The binder covers an edge strand of peptidase S14 from Alphaproteobacteria and the largely hydrophobic face of the helix beside it.

Target sequence: MAQKNQPDQDTRNEVLTSPQLRLVGAVDEAMYAEFRNQLAAAPTDGPLTIAITTLGGNPEIARAMAADIRLISETGRTLYFLGKAAVYSAGATFMAGFPIKHRFMTEGASLLLHERQITRTINLSGPLRSCTAQLKAALNEIEHSITIEEEGFREIVDGSDVAFEELRDKAPDNWYITCDEAAERKLIAGVI

Starting binder: MSSVEVMVELLRLLLPLLEEMERRDPDGTATMTIKFRSDDDDGFEVRASFKSGDDVYDFTITR

The two are predicted to dock like this:
């Protein structure tokens, strides 16, 4: 009797344990360049696993990397996320570019979801009408940043058991989430 | 309370102040520094100086 060979968890686990892309360090322009270089060197078809270990970095770079993931995925290609040890801050923003069913973390790994840290100095000087305009511009910039952060939070939790409001409430106090809790709350598909 | 929410609330409170000072003297000038302190969760300092003719009005707000 011919045995049907179907994709199964053993095949997926082999892809997950043999990442084609391996990113370590701060999420910055150097990591993005390395991501692009490794992607260009990777096979052009079949599933890919992108492994990452990061303590955070630039959320706009993370959003750009996540956009690349979505664009590639829309062509029908399967991309897996594998968080190793730490997926902090901007790393979670990058993870949000993957559907939950493609997000994995290694045993002992953790997420950190937190609000952007702000240390900021705003300087206004000149005629009062100009100072008013400068303050409005600063307010517009900050409000845009809030909008972007909330969009990122929604993308992290969309489809999970974590409500956006829970994330928003816990993020200011640094919310460390173990890989086991992340899997239980359906922020990721599993732990390997 | 998030530090971003504190900053937004602070800027929204300072805007009517600037508008009132402009209403009182359209030819007036100001300097204002708004600093969120990184060593305090929601700490801030505002230092401002308004000039209207020969008069100078200074204030500082801290948390």
């Amino acid at each position: 009797m011919a045995q049907k060979n179907q994709p199964d968890q053993d095949t997926r686990n082999e892809v997950l344990t043999s990442p084609q892309l391996r990113l370590v360090g701060a999420v910055d322009e150097a990591m993005y360049a390395e991501f692009r270089n490794q992607l260009a060197a990777a096979p052009t078809d079949g599933p890919l696993t992108i492994a990452i270990t990061t303590l955070g970095g630039n959320p706009e770079i993370a959003r750009a990397m996540a956009a690349d993931i979505r664009l590639i995925s829309e062509t029908g290609r399967t991309l897996y996320f594998l968080g190793k040890a730490a997926v902090y801050s901007a790393g979670a923003t990058f993870m949000a570019g993957f559907p939950i069913k493609h997000r994995f973390m290694t045993e002992g790994a953790s997420l950190l979801l937190h609000e952007r840290q702000i240390t900021r100095t705003i300087n206004l000087s000149g005629p009062l009408r100009s100072c008013t305009a400068q303050l409005k511009a600063a307010l517009n910039e900050i409000e845009h940043s809030i909008t972007i952060e909330e969009e990122g939070f929604r993308e992290i939790v969309d489809g999970s058991d974590v409500a956006f409001e829970e994330l928003r409430d816990k993020a200011p106090d640094n919310w460390y989430i173990t890989c086991d809790e992340a899997a239980e709350r359906k922020l990721i598909a599993g732990v390997i | 309370m998030s530090s971003v929410e504190v900053m937004v609330e602070l800027l929204r409170l300072l805007l009517p102040l600037l508008e009132e000072m402009e209403r009182r003297d359209p030819d007036g000038t100001a300097t204002m520094t708004i600093k969120f302190r990184s060593d305090d969760d929601d700490g801030f300092e505002v230092r401002a100086s308004f000039k209207s003719g020969d008069d100078v009005y200074d204030f500082t707000i801290t948390r």

The binder's first strand pairs with the target backbone from Arg120 to Gly126, and its helix lies along target Leu128, Leu135, Leu139 and Ile142. Below, residues numbered above 100 are the target's and the rest are the binder's. Every structure and outcome here comes from prediction, with no experimental measurement. Each design is compared with the parent sequence, the best so far.

The first design is Leu14Tyr + Gly28Pro + Phe36Pro. Leu14 grazes Leu135, while Gly28 and Phe36 form backbone hydrogen bonds with Leu128 and Arg120. The combination is computed to be strongly unfavorable, and no reliable complex emerges. Proline lacks an amide hydrogen and restricts the backbone, so it may disrupt both ends of the strand pairing.

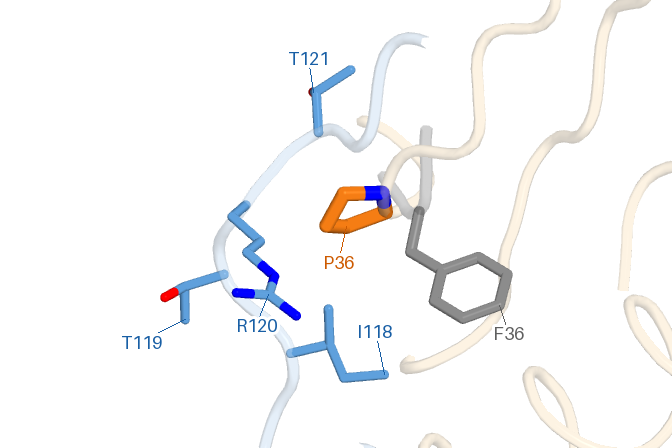
Phe36Pro beside target Ile118 to Thr121, with the old side chain gray, the new one orange and target residues blue. Here and below, any dashes link polar atoms that lie close in one sampled model; the text counts only contacts that most of the models share.

In Leu18Asp + Lys35Leu + Phe50Tyr, the original Leu18 rests on Cys131 and Leu135, Lys35 skims the target strand, and Phe50 meets Leu128. These substitutions are expected to hurt badly. Tyr50 still meets Leu128 and Asp18 hydrogen-bonds to Thr132, but Leu11 loses Ile122 and Leu135. A carboxylate in this hydrophobic patch is the likeliest cost.

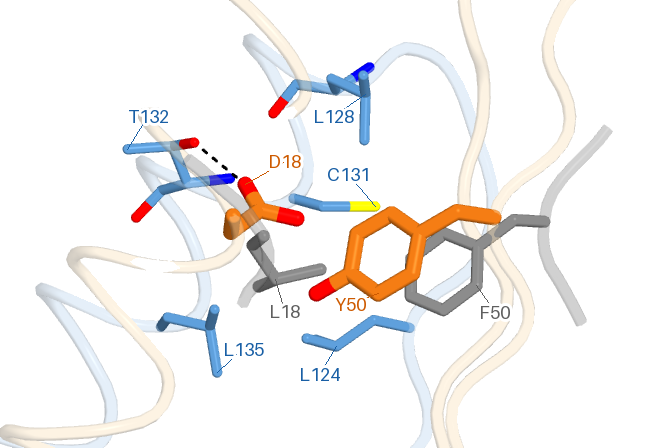
Leu18Asp and Phe50Tyr with target Leu128, Cys131, Thr132 and Leu135.

Leu11Ile + Leu15Phe + Glu22Arg alters three helix contacts: Leu11 with Ile122, Leu135 and Leu139, Leu15 with Leu135 and Lys136, and Glu22 with Leu128 and, through a salt bridge, Arg129. The computed effect is neutral. Ile11 loses Ile122 and Arg22 faces a like charge, but Phe15 also reaches Thr132 and Leu139, so gains and losses may cancel.

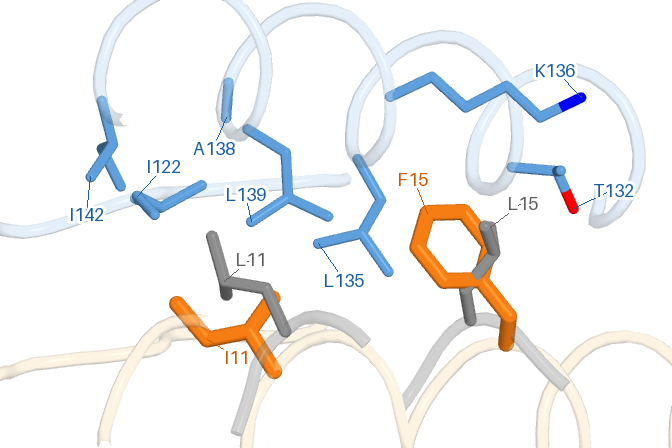
Leu11Ile and Leu15Phe near target Ile122, Leu135, Lys136 and Leu139.

Next is Arg12Ile + Leu18Val + Ile34Phe. Arg12 lies on Leu139 and pairs with Glu143, Leu18 covers Cys131 and Leu135, and Ile34 packs and hydrogen-bonds with Ile122. The result is computed to be very unfavorable. Phe34 adds Leu124 and Leu135, but the salt bridge is gone and Val18 packs only against Leu128. Either loss, or crowding by the ring, could be responsible.

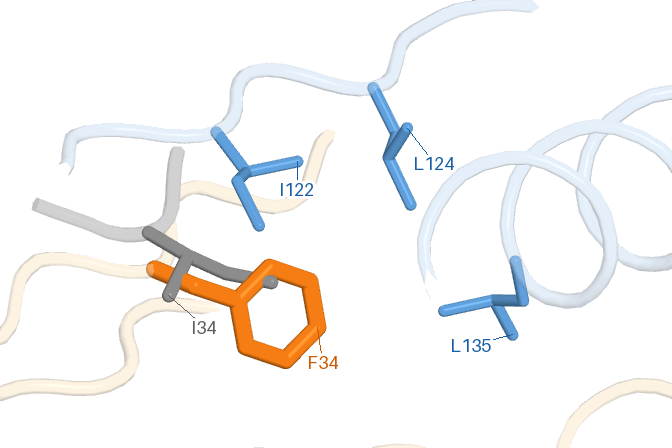
Ile34Phe with target Ile122, Leu124 and Leu135.

Leu11Tyr + Arg12Lys + Ala30Pro changes the leucine between Ile122 and Leu139, the partner of Glu143, and an alanine whose backbone bonds to Gly126. It is expected to hurt severely, and the binder finds no dependable placement. Lysine keeps the charge, so tyrosine's bulk and proline's effect on the strand are the stronger suspects.

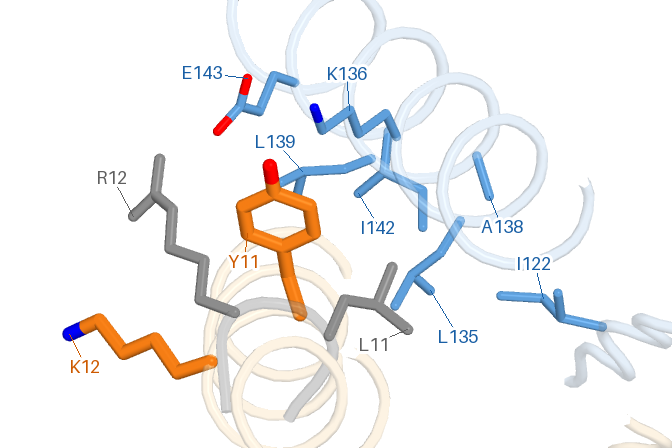
Leu11Tyr and Arg12Lys, overlaid on the parent's pose, near target Ile122, Leu139 and Glu143.

Glu5Asp + Glu19Gln + Ser38Val involves only glancing contacts: Glu5 with Arg168, Glu19 with Thr132 and Lys136, and Ser38 with Thr119. It is expected neither to help nor to hurt. Val38 picks up Ile118, but these peripheral sites seem to contribute little.

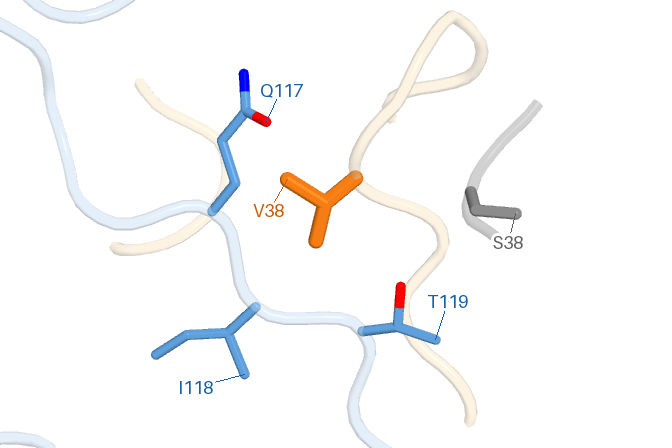
Ser38Val beside target Gln117, Ile118 and Thr119, with the parent overlaid on the new pose.

Leu15Ile + Leu18Lys + Lys35Ser replaces both leucines around Thr132 and Leu135, plus a lysine that hardly meets the target. The set is computed to be highly unfavorable, without a credible bound structure. A charge at position 18 is again a plausible cause.

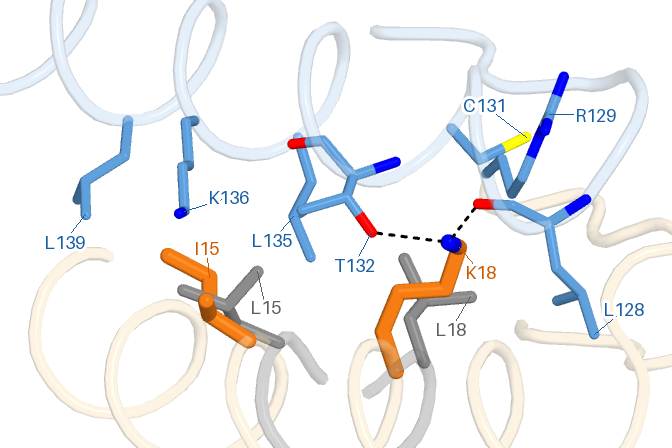
Leu15Ile and Leu18Lys near target Cys131, Thr132, Leu135 and Lys136.

In Leu15Ile + Ala30Val, the outgoing leucine touches Leu135 and Lys136, and the alanine bonds to Gly126 through its backbone. The pair is computed to be favorable and becomes the parent sequence. Ile15 keeps the same partners, while Val30 keeps the hydrogen bond and adds Leu128 and Cys131. Valine suits a strand and probably fills spare room, though its effect is not isolated. Ile15 is evidently tolerated, which sharpens the suspicion of Lys18.

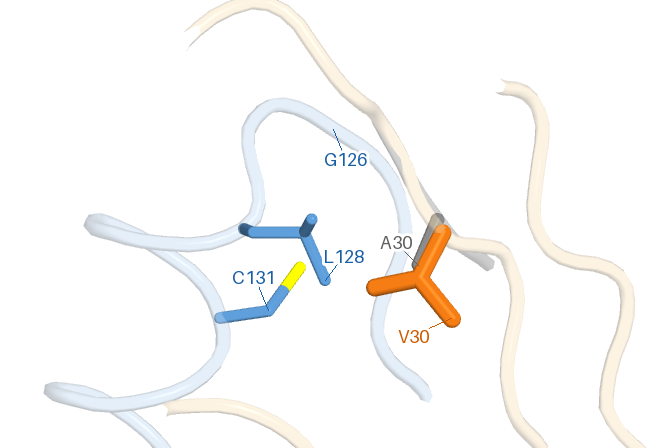
Ala30Val with target Gly126, Leu128 and Cys131.

Ile15Arg + Glu19Ser follows. In the new parent, Ile15 sits on Leu135 and Lys136, and Glu19 touches Thr132 and forms a salt bridge with Lys136. The change is expected to hurt greatly, and no convincing complex forms. It likely trades hydrophobic packing for repulsion with Lys136 while removing that lysine's acidic partner.

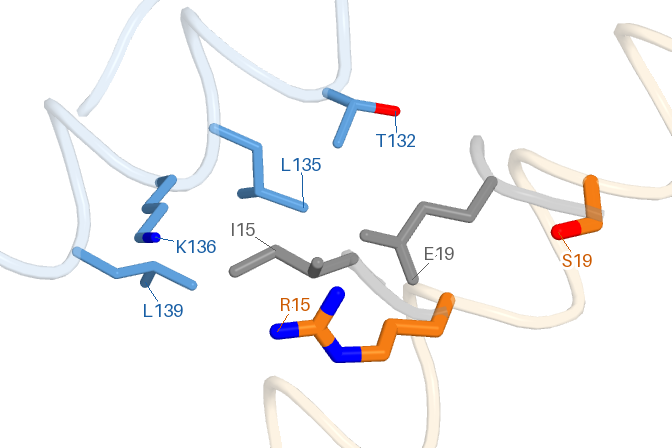
Ile15Arg and Glu19Ser near target Thr132, Leu135, Lys136 and Leu139.

Leu11His + Leu18Val exchanges leucines that contact Ile122, Leu135 and Leu139, and Cys131 and Thr132, respectively. This is computed to be strongly unfavorable. His11 hydrogen-bonds to Glu143 but leaves Ile122 and Leu135, suggesting that a polar ring suits this groove poorly. Val18 keeps its neighbors and adds Leu135, yet may share the blame, since valine is a weak helix former.

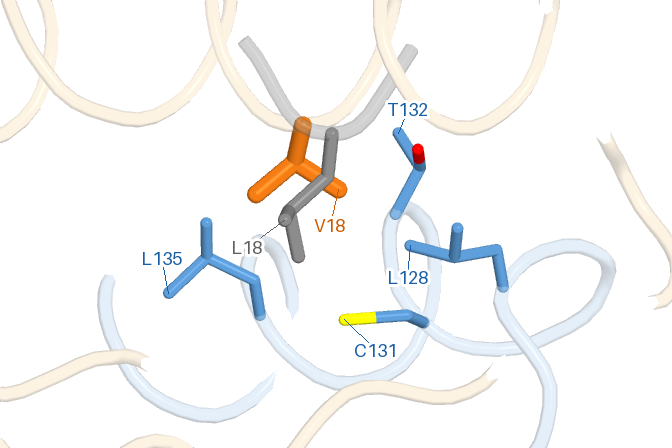
Leu18Val with target Leu128, Cys131, Thr132 and Leu135.

With Val8Ala + Thr29Lys + Ile34Val, the affected contacts are Val8 on Leu139, Thr29 on Gly126 and Pro127, and Ile34 on Ile122. The computed outcome is essentially unchanged. Ala8 only brushes the helix, Lys29 loses Pro127, and Val34 retains just its backbone bond, so the lost packing appears dispensable.

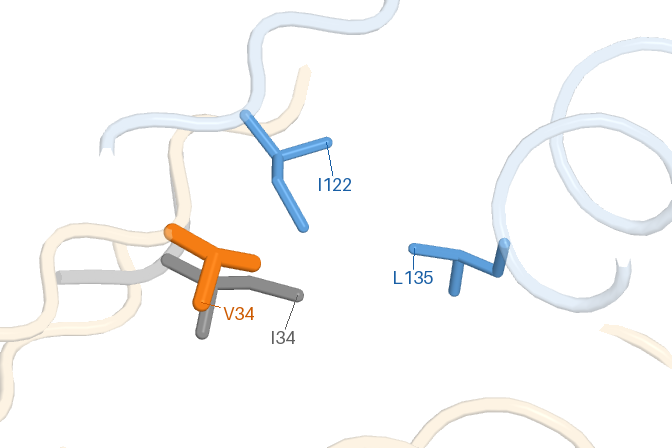
Ile34Val with target Ile122 and Leu135.

Val4Gly + Val8Ala + Asp42Val removes valines that lie against Ile118 and Ile146, and against Leu139, along with a loop aspartate that has no lasting target contact. The design is expected to help and is carried forward. Gly4 and Ala8 scarcely touch the target and Val42 stays clear, while Ser3 gains a hydrogen bond to Glu115 and Met7 reaches Arg120. Smaller residues may let the helix settle, but those gains also appear in the preceding neutral design, so the contacts leave the improvement unexplained.

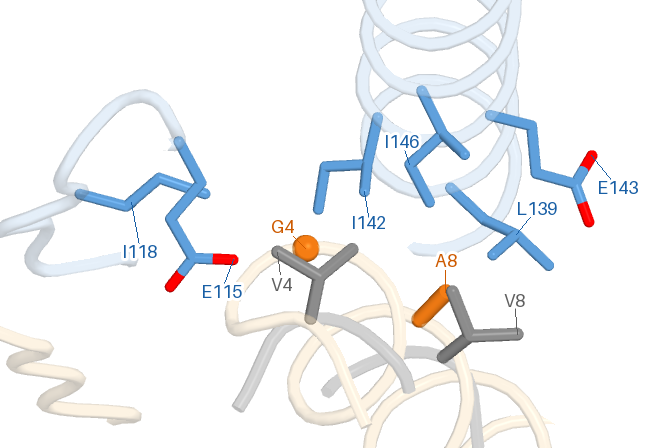
Val4Gly and Val8Ala near target Ile118, Leu139, Ile142 and Ile146.

In Ala8Ser + Leu18Lys + Glu19His, Ala8 starts with little contact, Leu18 nestles among Leu128, Cys131, Thr132 and Leu135, and Glu19 pairs with Lys136. A heavily unfavorable result is computed, with no trustworthy docking. Burying lysine and losing the salt bridge could both contribute.

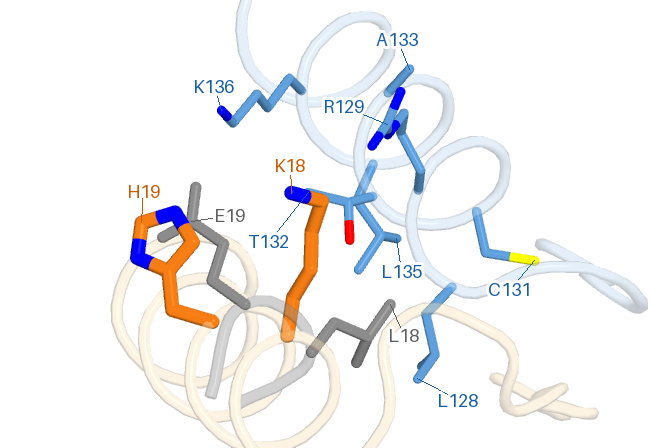
Leu18Lys and Glu19His, overlaid on the parent's pose, near target Leu128, Thr132, Leu135 and Lys136.

Met7Phe + Leu11Glu + Asp25Gln acts on Met7, which meets Arg120, Ile122 and Ile142, on Leu11, now against Ala138 and Leu139, and on Asp25, at the fringe of Leu128. It is expected to hurt substantially. Glu11 ends up near the like-charged Glu143, the Arg12 salt bridge disappears, and Phe7 lies along the target helix from Leu139 to Ile146. The new acid probably displaces the binder's helix.

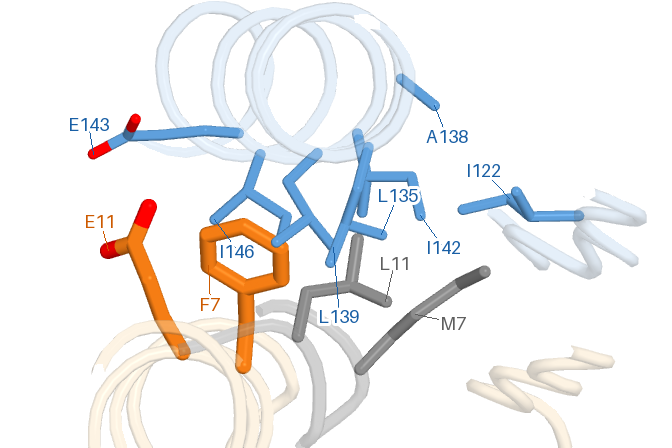
Met7Phe and Leu11Glu near target Ile122, Leu139, Ile142 and Glu143.

Met7Phe + Met21Ala + Asp41Gly changes the same methionine, another that rests on Leu128, and a loop aspartate with no steady partner. This combination is computed to be favorable and becomes the parent. Phe7 keeps Arg120, Ile122 and Ile142 and adds Ile118, Ala21 still touches Leu128, and Gly41 stays off the target. The ring plausibly fills the space between target strand and helix, which points to Glu11 as the earlier problem, though the other substitutions may also contribute.

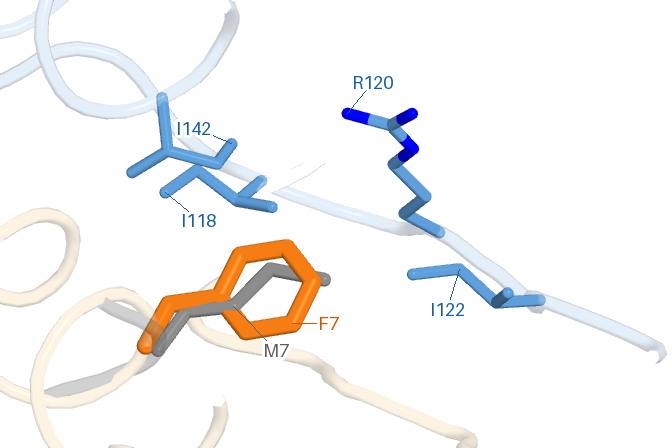
Met7Phe with target Ile118, Arg120, Ile122 and Ile142.

Glu5Asp + Ala21Tyr + Arg37Tyr replaces an acid close to Glu150, the alanine on Leu128, and an arginine skirting Ile118 and Thr119. No appreciable change is computed. Asp5 avoids the like charge, but neither tyrosine finds a new partner, suggesting that these sites are permissive.

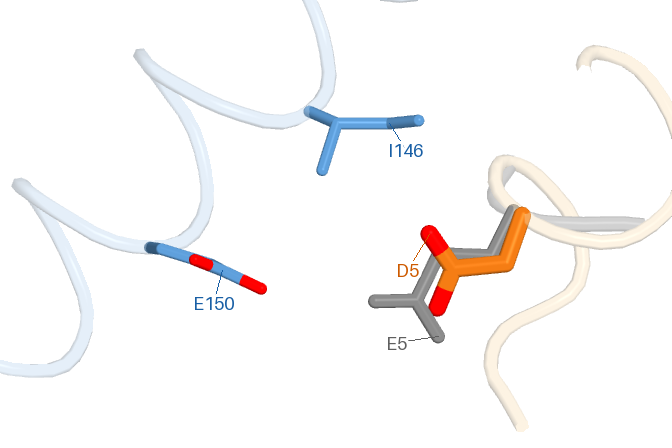
Glu5Asp near target Ile146 and Glu150.

The best design is therefore the one completed by Met7Phe + Met21Ala + Asp41Gly, which also carries Leu15Ile + Ala30Val and Val4Gly + Val8Ala + Asp42Val. It is computed to be far more favorable than the start, with a confidently predicted interface.

Final binder: MSSGEVFAELLRLLIPLLEEAERRDPDGTVTMTIKFRSDDGVGFEVRASFKSGDDVYDFTITR

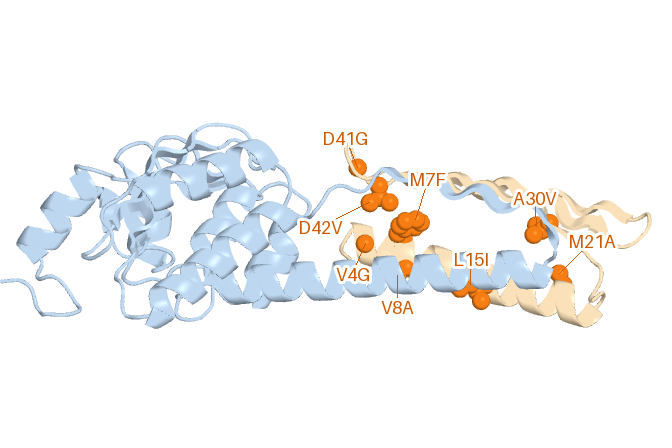
The final complex, with the target pale blue, the binder pale orange and side chains that differ from the start as orange spheres.

For this target, the predictions favor a binder that pairs a strand with the exposed backbone, through positions 28 to 38, and lays hydrophobic side chains along the adjoining helix. They favor phenylalanine at 7 between Ile118 and Ile142, leucine or isoleucine at 11, a hydrophobic residue at 15, leucine at 18, and valine at 30 against Leu128 and Cys131. Arg12 and Glu19 complement target Glu143 and Lys136 at the rim. Small residues suffice at 4 and 8, and position 21 accepts a range of sizes. Because substitutions come in groups, individual effects remain inferences, but the predictions argue against proline in the pairing segment, polar or charged residues at 11, arginine at 15, and a charge or valine at 18.